# Effects of Residue Replacements in an Antibody Fv Against a DUF2188 Domain-Containing Protein

The target is a DUF2188 domain-containing protein, and the binder is an antibody Fv with a heavy chain (HC) and a light chain (LC), each numbered sequentially from its first residue.

Target sequence: MAKYDVYKDGEGDWTIVPEGQKIVAPVDVIAMNGAAAETLADVQRIATTKRAGFEANRTHVKSQAVVNRFGPYELAGTIEV

Starting binder sequence: VH: QVQLVQSGAEVKKPGSSVKVSCKASGGIISNLAISWVRQAPGQGLEWMGWIIPILGKTNYAQKFQGRVIITADESSNTAYMELNSLKSEDTAVYYCAKGRGKVREDVPVFPTFDFDIWGQGTMVTVSS VL: DIVLTQTPLSLPVSLGDQASISCRSSQSVDPFNPYSSLHWYLQKPGQSPKLLIYKVSRRFSGVPDRFSGSGSGTDFTLKISRVEAEDLGVYFCSQASRSPTVTFGAGTKLELK

The predicted pose of the binder on its target:
């Protein structure tokens, strides 16, 4: 099982990275819609029940300007998938 | 501040085509997700399609597939919607609208559809 | 495509009343499309629609705080704490599908009794 750090971004969505990964470009992230997942528990549940979709939505972000535009990022906790 | 200004009202016969323009000012149209939405008299809003010029992508509502063509001309900063084979039920106000955010190249490509700026609308009347 | 069902279709009120408008989606908001969400618009007579609430609960610039949005999953609500004359008109919800394609609800007419 892989561990991830889960951040709430400045748009109210979730930015999910491998455990210990800083949100500094270049970075691979998984985005999750805050309207679909209100809490960390929701994030964990969706990542587990829709694992293939979760894993397939990894995106490589090349630009720090793009990372910063969705900030600030607040660590909500960790999940295990 | 982005503004969207549309072409004037048109009266068309059944079977003809109409091409409505939507000129952007205060912004670059290629960086926007532009949708076309129509409203028949006394009815609700009906999405027709979108264009994202910087990505060279369009998508159309299934109802309008084969009849609608959405284009953009970056040199004139203008988007266009062409509707072919007009019928009386195509009588409506046609709006262009942009999503609130700018299009991003390096994040999953799902443009925003929270339409924060709308054109003034273009009345198209189809009558025999 | 997503189907949005608004209730009620007509909402008669007196000025100063609280109003509540429901939008039910045929599909949950896509968890893997952070740009797809539920939005609310007001169309006053003779005008283009105007964005009120985006991403379920976020008030657009210049929108009074008497407007609030809430909901999750498939059920969403727009509330107006004290209706003013300028709030009268037709309210639409909208949502984008995974494709993406855009759906509007049929509208709710907020009107005086």
């Amino acid at each position: 099982m892989a561990k991830y750090d889960v951040y709430k971004d400045g748009e109210g969505d979730w930015t999910i990275v491998p455990e210990g990964q800083k949100i500094v470009a270049p970075v691979d992230v998984i985005a999750m819609n805050g309207a679909a997942a209100e809490t960390l528990a929701d994030v964990q549940r969706i990542a587990t029940t829709k694992r293939a979709g979760f894993e397939a939505n990894r995106t490589h972000v090349k630009s720090q300007a793009v990372v910063n535009r969705f900030g600030p990022y607040e660590l909500a906790g960790t999940i295990e998938v | 501040q982005v503004q969207l200004v549309q072409s004037g009202a048109e009266v068309k016969k059944p079977g003809s085509s109409v091409k409505v323009s939507c000129k952007a000012s205060g912004g670059i149209i290629s960086n926007l997700a532009i949708s076309w939405v129509r409203q028949a008299p006394g009815q609700g809003l009906e999405w027709m399609g979108w264009i994202i010029p910087i990505l060279g992508k369009t998508n159309y509502a299934q109802k309008f597939q084969g009849r609608v063509i959405i284009t953009a001309d970056e040199s004139s900063n203008t988007a266009y919607m062409e509707l072919n084979s007009l019928k009386s039920e195509d009588t409506a106000v046609y709006y262009c609208a942009k999503g609130r955010g700018k299009v991003r190249e390096d994040v999953p490509v799902f443009p925003t559809f929270d339409f924060d700026i709308w054109g003034q609308g273009t009345m198209v009347t189809v009558s025999s | 495509d997503i189907v949005l069902t608004q209730t009620p279709l007509s909402l008669p009120v007196s000025l100063g009343d609280q109003a509540s408008i429901s939008c039910r989606s045929s599909q949950s908001v896509d968890p893997f499309n952070p740009y797809s969400s539920l939005h609310w618009y007001l169309q006053k007579p003779g005008q283009s629609p105007k964005l009120l609430i985006y991403k379920v609960s976020r008030r657009f610039s210049g929108v009074p705080d008497r407007f609030s949005g809430s909901g999750s999953g498939t059920d969403f609500t727009l509330k107006i704490s004290r209706v003013e004359a300028e709030d009268l008109g037709v309210y639409f919800c909208s949502q984008a599908s995974r494709s993406p394609t855009v759906t509007f609800g049929a509208g709710t007419k907020l009107e005086l009794k």

Both the structures and the outcomes below were computed, by predicting each complex and judging its binding interface; none was measured.

## LC Pro31→Lys

According to the prediction, LC Pro31→Lys made the binder worse at holding the target, and the starting design stayed the current lead. Pro31, in CDR-L1, had shared a backbone-to-backbone hydrogen bond with target Asn33 and rested against target Ala36 and Ile46. With Lys31, the model no longer placed this part of the interface with confidence. A likely reason is that a long, charged side chain suited the nonpolar Ala36 and Ile46 less well than compact proline.

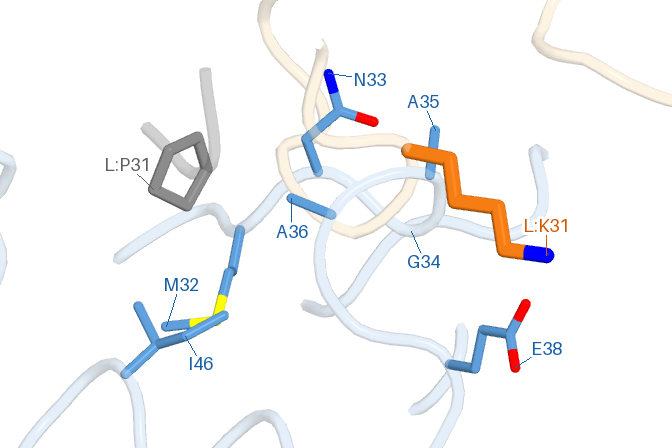
Close-up of LC Pro31→Lys laid onto the earlier design's pose, with the old side chain in gray, the new one in orange and target residues including Asn33, Ala36 and Ile46 in blue. The close-ups each come from a single predicted structure, whose polar contacts are dashed; only those that persist from model to model count as bonds in the text.

## LC Arg98→Met

The LC Arg98→Met variant was built from the current lead. Toward the target, it was predicted to be neither clearly stronger nor clearly weaker, so it was not carried forward. Residue 98, in CDR-L3, had no steady contact with the target as arginine and gained none as methionine. Elsewhere, LC Gly73 gained a backbone-to-backbone hydrogen bond with target Ala35, while the LC Lys55 side chain lost one to the backbone of target Glu11. The near-neutral result fits a position that took no direct part in the interface.

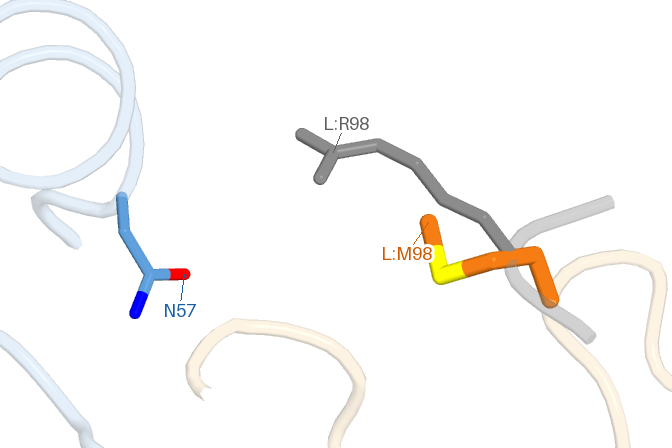
Close-up of LC Arg98→Met, with target Asn57 drawn.

## HC Asp106→Ser

Engineered into the current lead, the HC Asp106→Ser replacement was predicted to loosen binding to the target, and it was dropped. Asp106, in CDR-H3, had lain against target Val66. The model gave Ser106 no dependable placement there. Serine is smaller and lacks aspartate's negative charge, but the single contact recorded for Asp106 does not explain why the exchange was unfavorable.

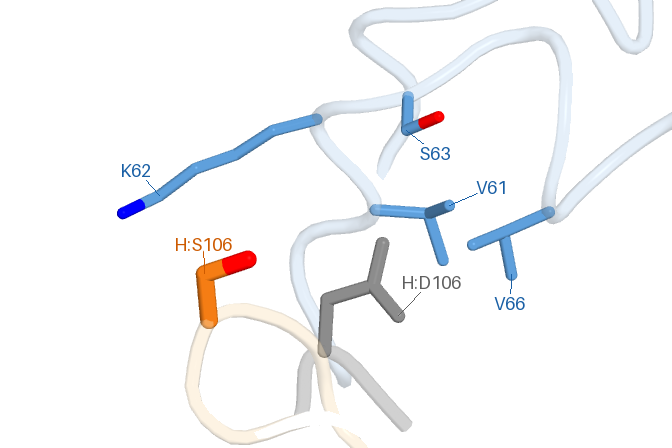
Close-up of HC Asp106→Ser laid onto the earlier design's pose, with target Val61, Lys62, Ser63 and Val66 drawn.

## HC Arg104→Val

According to the prediction, HC Arg104→Val made the binder better at holding the target, and the variant became the current lead. Arg104, in CDR-H3, had sat close to target Arg69, placing two positive charges near each other. Val104 instead made contact with target Val66. Removing the repulsion and pairing two nonpolar side chains probably both helped. The LC Arg58 side chain also gained a hydrogen bond to the backbone of target Gly12, along with contact against that residue.

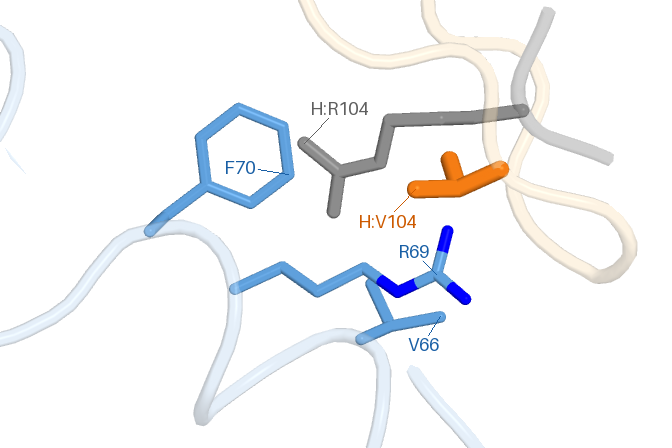
Close-up of HC Arg104→Val, with target Val66, Arg69 and Phe70 drawn.

## LC Phe32→Gly

The LC Phe32→Gly variant was built from the current lead. Toward the target, it was predicted to be far the weaker binder, and it was not kept. Phe32, in CDR-L1, had reached a broad group of target residues: Met32, Ile46, Lys50, Gly53, Phe54 and Asn57. With glycine, confidence in how the loop met the target was lost. Glycine has no side chain to fill the space left by a large aromatic ring, which plausibly accounts for the size of the drop.

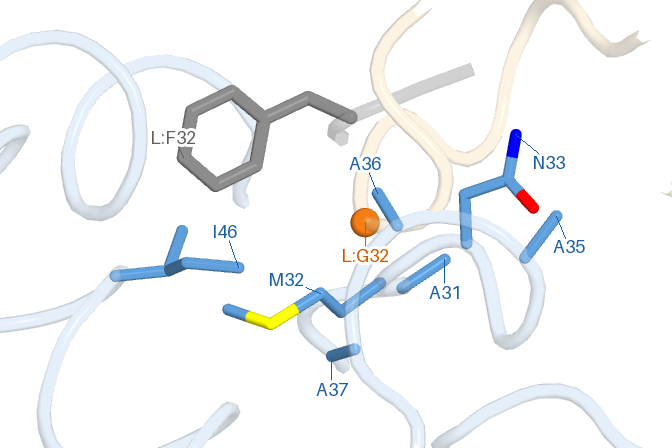
Close-up of LC Phe32→Gly laid onto the earlier design's pose, with target residues including Met32, Ala36 and Ile46 drawn.

## LC Tyr35→Ser/Ser36→Thr

Engineered into the current lead, the LC Tyr35→Ser/Ser36→Thr replacements were predicted to tighten binding to the target, and both were carried forward. Position 35, in CDR-L1, had no steady target contact before or after. Its neighbor Ser36 had only grazed target Asn33, whereas Thr36 formed hydrogen bonds to that residue through both its backbone and its side chain. These new bonds may have contributed, although the two replacements were not separated. The gain came despite the loss of side-chain hydrogen bonds from HC Asp106 to the backbone of target Ser63 and from LC Arg58 to the backbone of target Glu11.

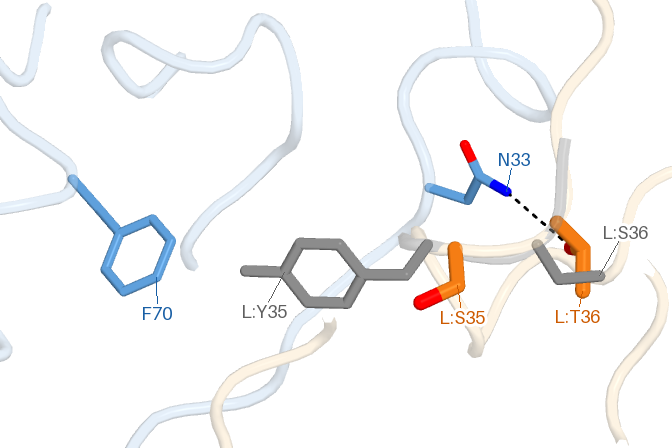
Close-up of LC Tyr35→Ser/Ser36→Thr, with target Asn33 and Phe70 drawn.

## HC Lys102→Glu

According to the prediction, HC Lys102→Glu made the binder better at holding the target, and this variant became the current lead. Lys102, in CDR-H3, had made only slight contact with target Arg69. Glu102 formed a salt bridge with that arginine and a hydrogen bond to it through its own backbone. Replacing a positive charge with a negative one beside Arg69 offers a simple explanation. The HC Asp106 side chain also regained its hydrogen bond to the backbone of target Ser63.

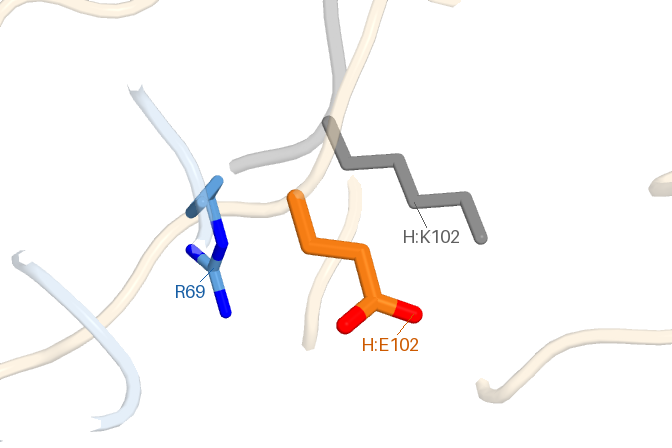
Close-up of HC Lys102→Glu, with target Arg69 drawn.

## HC Leu32→Tyr

The HC Leu32→Tyr variant was built from the current lead. Toward the target, it was predicted to be the weaker binder, so Leu32 was retained. This CDR-H1 residue had no steady target contact, and the larger, more polar tyrosine made none either. No other contact changes were recorded, so the interface leaves the result unexplained.

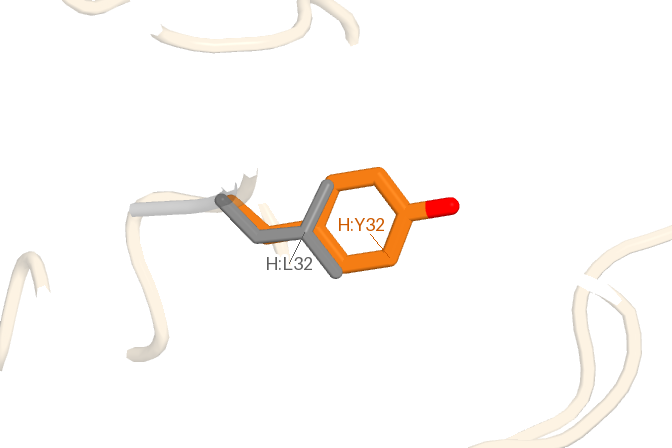
Close-up of HC Leu32→Tyr, where no target residue lies close enough to be drawn.

## HC Asp106→Ile/LC Ser37→Leu

Engineered into the current lead, the HC Asp106→Ile/LC Ser37→Leu replacements were predicted to loosen binding to the target by a large margin, and neither was kept. The Asp106 side chain had formed hydrogen bonds to the backbone of target Lys62 and Ser63 and had touched Val66. LC Ser37, in CDR-L1, had lain only lightly against target Asn33 and Ala35. Neither new side chain was placed reliably. Isoleucine's side chain cannot form hydrogen bonds, which may have contributed, but the variant does not show how much of the loss came from either position.

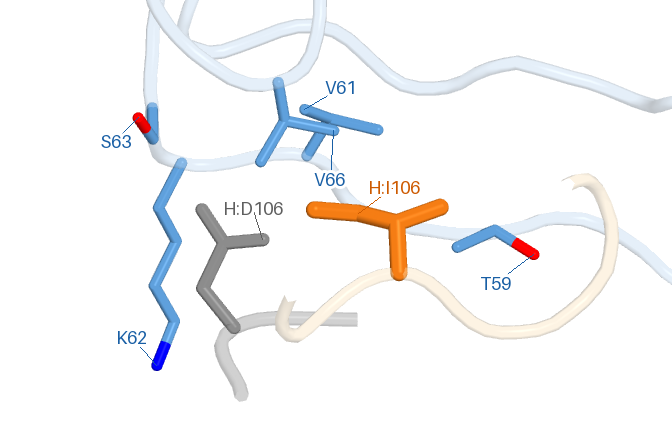
Close-up of HC Asp106→Ile laid onto the earlier design's pose, with target residues including Lys62, Ser63 and Val66 drawn.

## HC Glu102→Ile/LC Tyr54→Phe

According to the prediction, HC Glu102→Ile/LC Tyr54→Phe made the binder worse at holding the target, and the current lead was unchanged. Glu102 had held target Arg69 through a salt bridge and a backbone hydrogen bond; Ile102 kept only marginal contact. LC Tyr54, a framework residue, touched nothing steadily before or after replacement. HC Arg100 also came near Arg69, bringing like charges together, and HC Pro108 lost its contact with target Thr59. Loss of the favorable charge pairing is a plausible contributor, though the paired design prevents firm assignment.

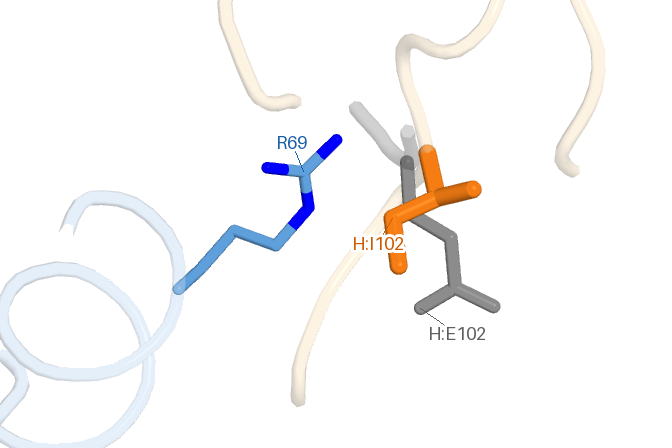
Close-up of HC Glu102→Ile, with target Arg69 drawn.

## HC Arg100→Pro/LC Phe32→Thr/LC Arg58→His

The HC Arg100→Pro/LC Phe32→Thr/LC Arg58→His variant was built from the current lead. Toward the target, it was predicted to be far the weaker binder, and all three replacements were discarded. Arg100, in CDR-H3, had formed a salt bridge with target Glu11. Phe32 had covered target Ile46, Lys50, Gly53, Phe54 and Asn57, while Arg58, in CDR-L2, had rested against Gly12. None of the three new residues had a trustworthy placement. Threonine is much smaller than phenylalanine and proline carries no charge, so either change could have hurt; their shares cannot be separated.

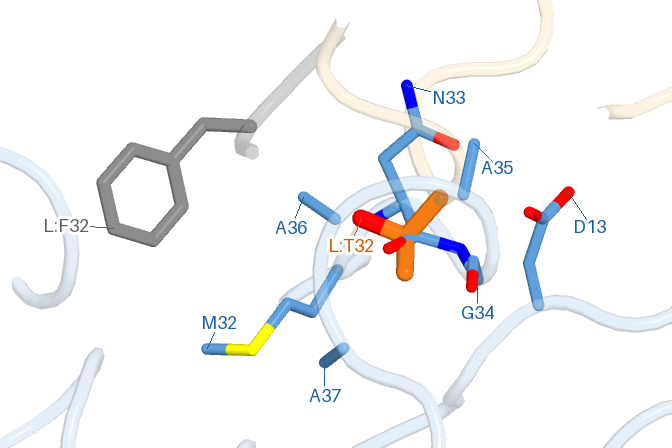
Close-up of LC Phe32→Thr laid onto the earlier design's pose, with target residues including Met32, Asn33 and Ala36 drawn.

## HC Glu102→Pro/LC Pro100→Leu

Engineered into the current lead, the HC Glu102→Pro/LC Pro100→Leu replacements were predicted to preserve binding to the target at about the same level, and they were not carried forward. Pro102 gave up the salt bridge and backbone hydrogen bond to target Arg69, but lay against Glu11, Arg69 and Phe70. Those contacts may have offset the lost charge pairing. LC residue 100, in CDR-L3, had no steady target contact in either form. The HC Asp106 hydrogen bond to the backbone of target Ser63 was also lost.

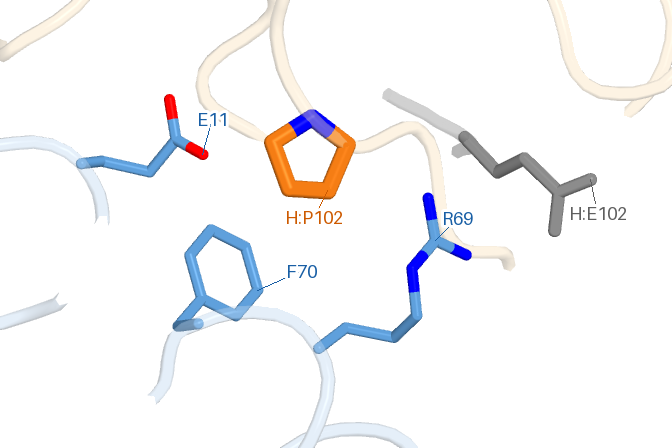
Close-up of HC Glu102→Pro, with target Glu11, Arg69 and Phe70 drawn.

## HC Glu102→Asp/LC Pro31→Ile/LC Pro34→Ser

According to the prediction, HC Glu102→Asp/LC Pro31→Ile/LC Pro34→Ser made the binder far worse at holding the target, and the current lead stood. Glu102 had paired with target Arg69. LC Pro31 had shared its backbone hydrogen bond with target Asn33 and touched Ile46 and Lys50, while LC Pro34 had contacted Asp13 and Ala31. After replacement, none of these positions was modelled confidently against the target. Serine is smaller and more polar than proline, but the contacts do not reveal which replacement, or which combination, caused the loss.

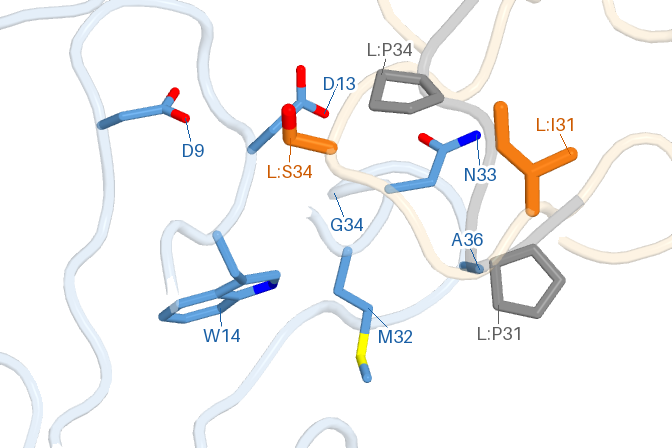
Close-up of LC Pro31→Ile/Pro34→Ser laid onto the earlier design's pose, with target residues including Asp13, Asn33 and Ala36 drawn.

## HC Asp106→Gly/HC Phe110→Pro/LC Pro31→Ile

The HC Asp106→Gly/HC Phe110→Pro/LC Pro31→Ile variant was built from the current lead. Toward the target, it was predicted to be neither clearly stronger nor clearly weaker, and it was not adopted. Gly106 lost the contacts Asp106 had made with target Lys62, Ser63 and Val66, and Pro110 lost Phe110's faint contact with Ala31. LC Ile31 retained the backbone-to-backbone hydrogen bond with target Asn33 and touched Ala36 and Lys50. HC Pro108 lost Thr59, and LC Phe32 lost Ile46 and Lys50. HC Val107 gained contact with Val66, a nonpolar pairing that may have compensated in part.

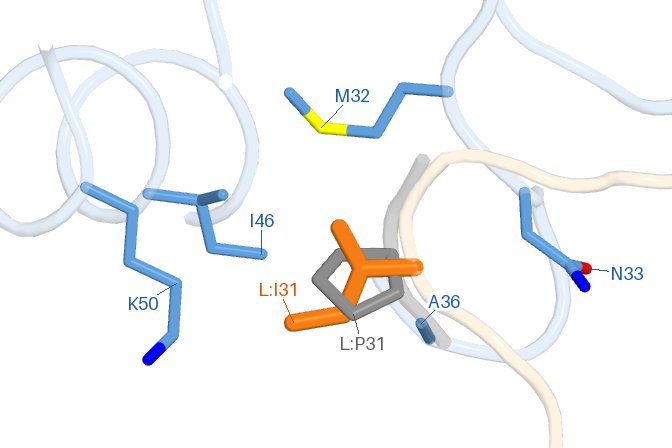
Close-up of LC Pro31→Ile, with target Met32, Asn33, Ala36, Ile46 and Lys50 drawn.

## LC Phe32→Gln

Engineered into the current lead, the LC Phe32→Gln replacement was predicted to loosen binding to the target severely, and Phe32 was kept. The phenylalanine had contacted target Ile46, Lys50, Gly53, Phe54 and Asn57; Gln32 had no confidently modelled position among them. Glutamine has some length but is polar and lacks an aromatic ring, so it was probably a poor substitute in this largely nonpolar setting.

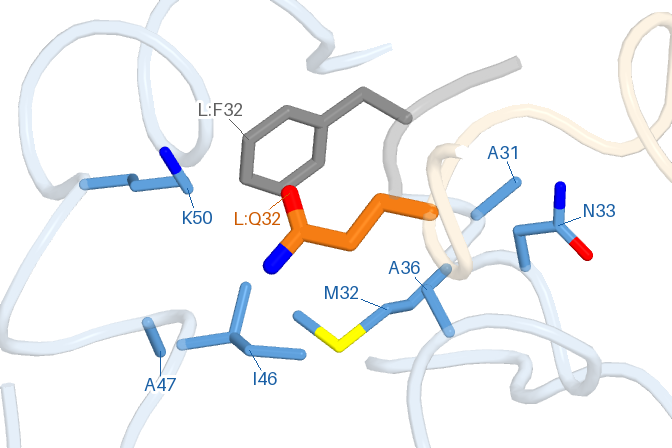
Close-up of LC Phe32→Gln laid onto the earlier design's pose, with target residues including Met32, Ile46 and Lys50 drawn.

## HC Asn31→Lys/Gly99→Pro/Phe110→Ala

According to the prediction, HC Asn31→Lys/Gly99→Pro/Phe110→Ala made the binder better at holding the target, and all three replacements entered the current lead. Positions 31, in CDR-H1, and 99, in CDR-H3, had no steady target contact before or after. Phe110 had brushed target Ala31, and Ala110 no longer did. The LC Arg58 side chain gained a hydrogen bond to the backbone of target Gly10, while HC Asp106 lost its bond to the backbone of Ser63. These mixed changes do not clearly explain the gain or identify its source.

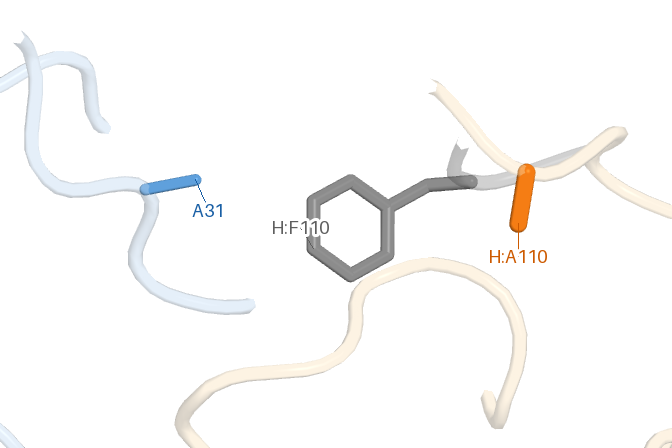
Close-up of HC Phe110→Ala, with target Ala31 drawn.

## LC Ser37→Trp

The LC Ser37→Trp variant was built from the current lead. Toward the target, it was predicted to be far the weaker binder, and it was rejected. Trp37 made fuller contact with target Asn33, Gly34 and Ala35 than Ser37 had. Yet LC Val29 lost Ala36, LC Asp30 lost its backbone hydrogen bond to Asn33, and LC Pro34 lost Asp13. Tryptophan's bulk may have disturbed this neighboring network, outweighing both its own contacts and several gains elsewhere, including HC Val107 against target Val61.

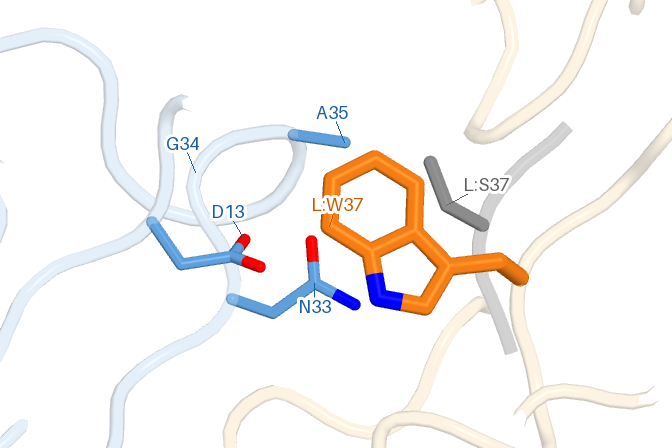
Close-up of LC Ser37→Trp, with target Asp13, Asn33, Gly34 and Ala35 drawn.

## HC Glu102→Asp/Val109→Gly

Engineered into the current lead, the HC Glu102→Asp/Val109→Gly replacements were predicted to tighten binding to the target, and both were carried forward. Asp102 lost the backbone hydrogen bond to target Arg69, and Gly109 made less contact with Phe70 than Val109 had. In exchange, HC Arg100 gained a backbone hydrogen bond to Arg69, and the HC Glu105 side chain gained hydrogen bonds to the backbone of Lys62 and to Ser63. LC Arg58 lost contact with Gly12. The new polar contacts may explain the improvement, but the two replacements cannot be credited separately.

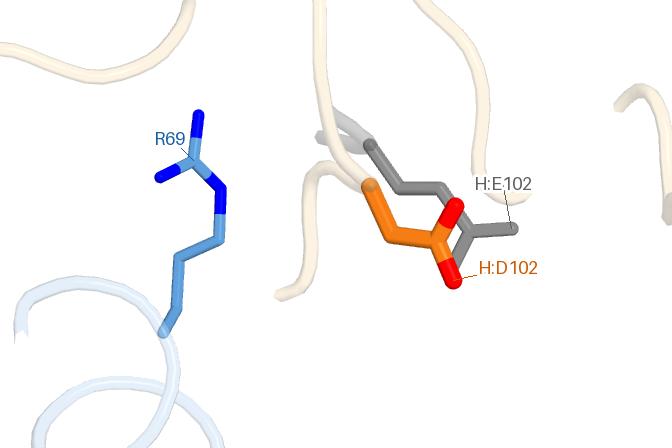
Close-up of HC Glu102→Asp, with target Arg69 drawn.

## The final design

This last variant was the overall best, predicted to bind far better than the starting design.

Final binder sequence: VH: QVQLVQSGAEVKKPGSSVKVSCKASGGIISKLAISWVRQAPGQGLEWMGWIIPILGKTNYAQKFQGRVIITADESSNTAYMELNSLKSEDTAVYYCAKPRGDVVEDVPGAPTFDFDIWGQGTMVTVSS VL: DIVLTQTPLSLPVSLGDQASISCRSSQSVDPFNPSTSLHWYLQKPGQSPKLLIYKVSRRFSGVPDRFSGSGSGTDFTLKISRVEAEDLGVYFCSQASRSPTVTFGAGTKLELK

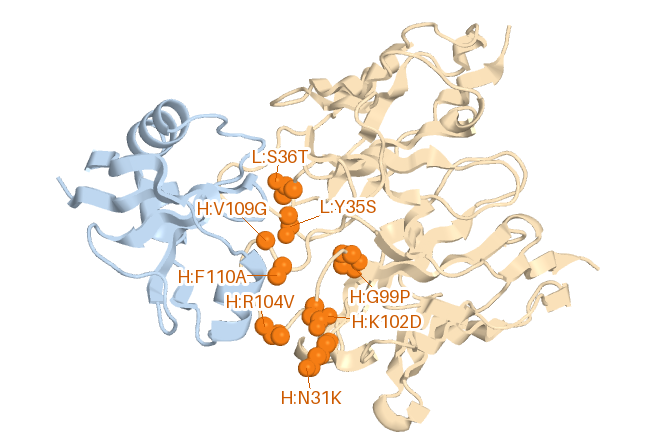
The whole final complex, with the target in pale blue, the binder in pale orange and the side chains that differ from the start shown as orange spheres.

## What this target wants from a binder

The predictions most clearly favor a large aromatic residue at LC position 32, set among target Met32, Ile46, Lys50, Gly53, Phe54 and Asn57. Glycine and glutamine each failed badly there alone, and threonine did so in combination. Nearby, LC position 31 favors a compact nonpolar residue over lysine. Isoleucine was tolerated in one combination but not another, so proline remains the better-supported choice. Threonine at LC position 36 is promising for its hydrogen bonds to target Asn33, while LC position 37 favors small serine over bulky tryptophan; leucine was tested only alongside another change.

On the heavy chain, the predictions favor nonpolar valine over arginine at position 104, facing Val66 and away from a charge clash with Arg69. At position 102, a negative charge improved on lysine, but a lasting salt bridge was not essential: proline held level in one combination, and aspartate appeared in both a much weaker and a stronger variant. Position 106 is similarly dependent on context. Serine was unfavorable alone, yet glycine was tolerated alongside other changes, and in the final model Glu105 rather than Asp106 supplies the hydrogen bonds around Lys62 and Ser63.

Positive side chains at HC Arg100 and LC Lys55 form salt bridges with target Glu11, and Lys55 also pairs with Asp13. They are reasonable to retain, although Lys55 was never varied and Arg100 was replaced only in combination. Overall, the predictions favor preserving the LC Phe32 contact, matching charges around Glu11, Asp13 and Arg69, and avoiding added bulk in CDR-L1 that disrupts its neighbors. Positions without direct contact still deserve caution, as the unexplained loss with HC Leu32→Tyr shows.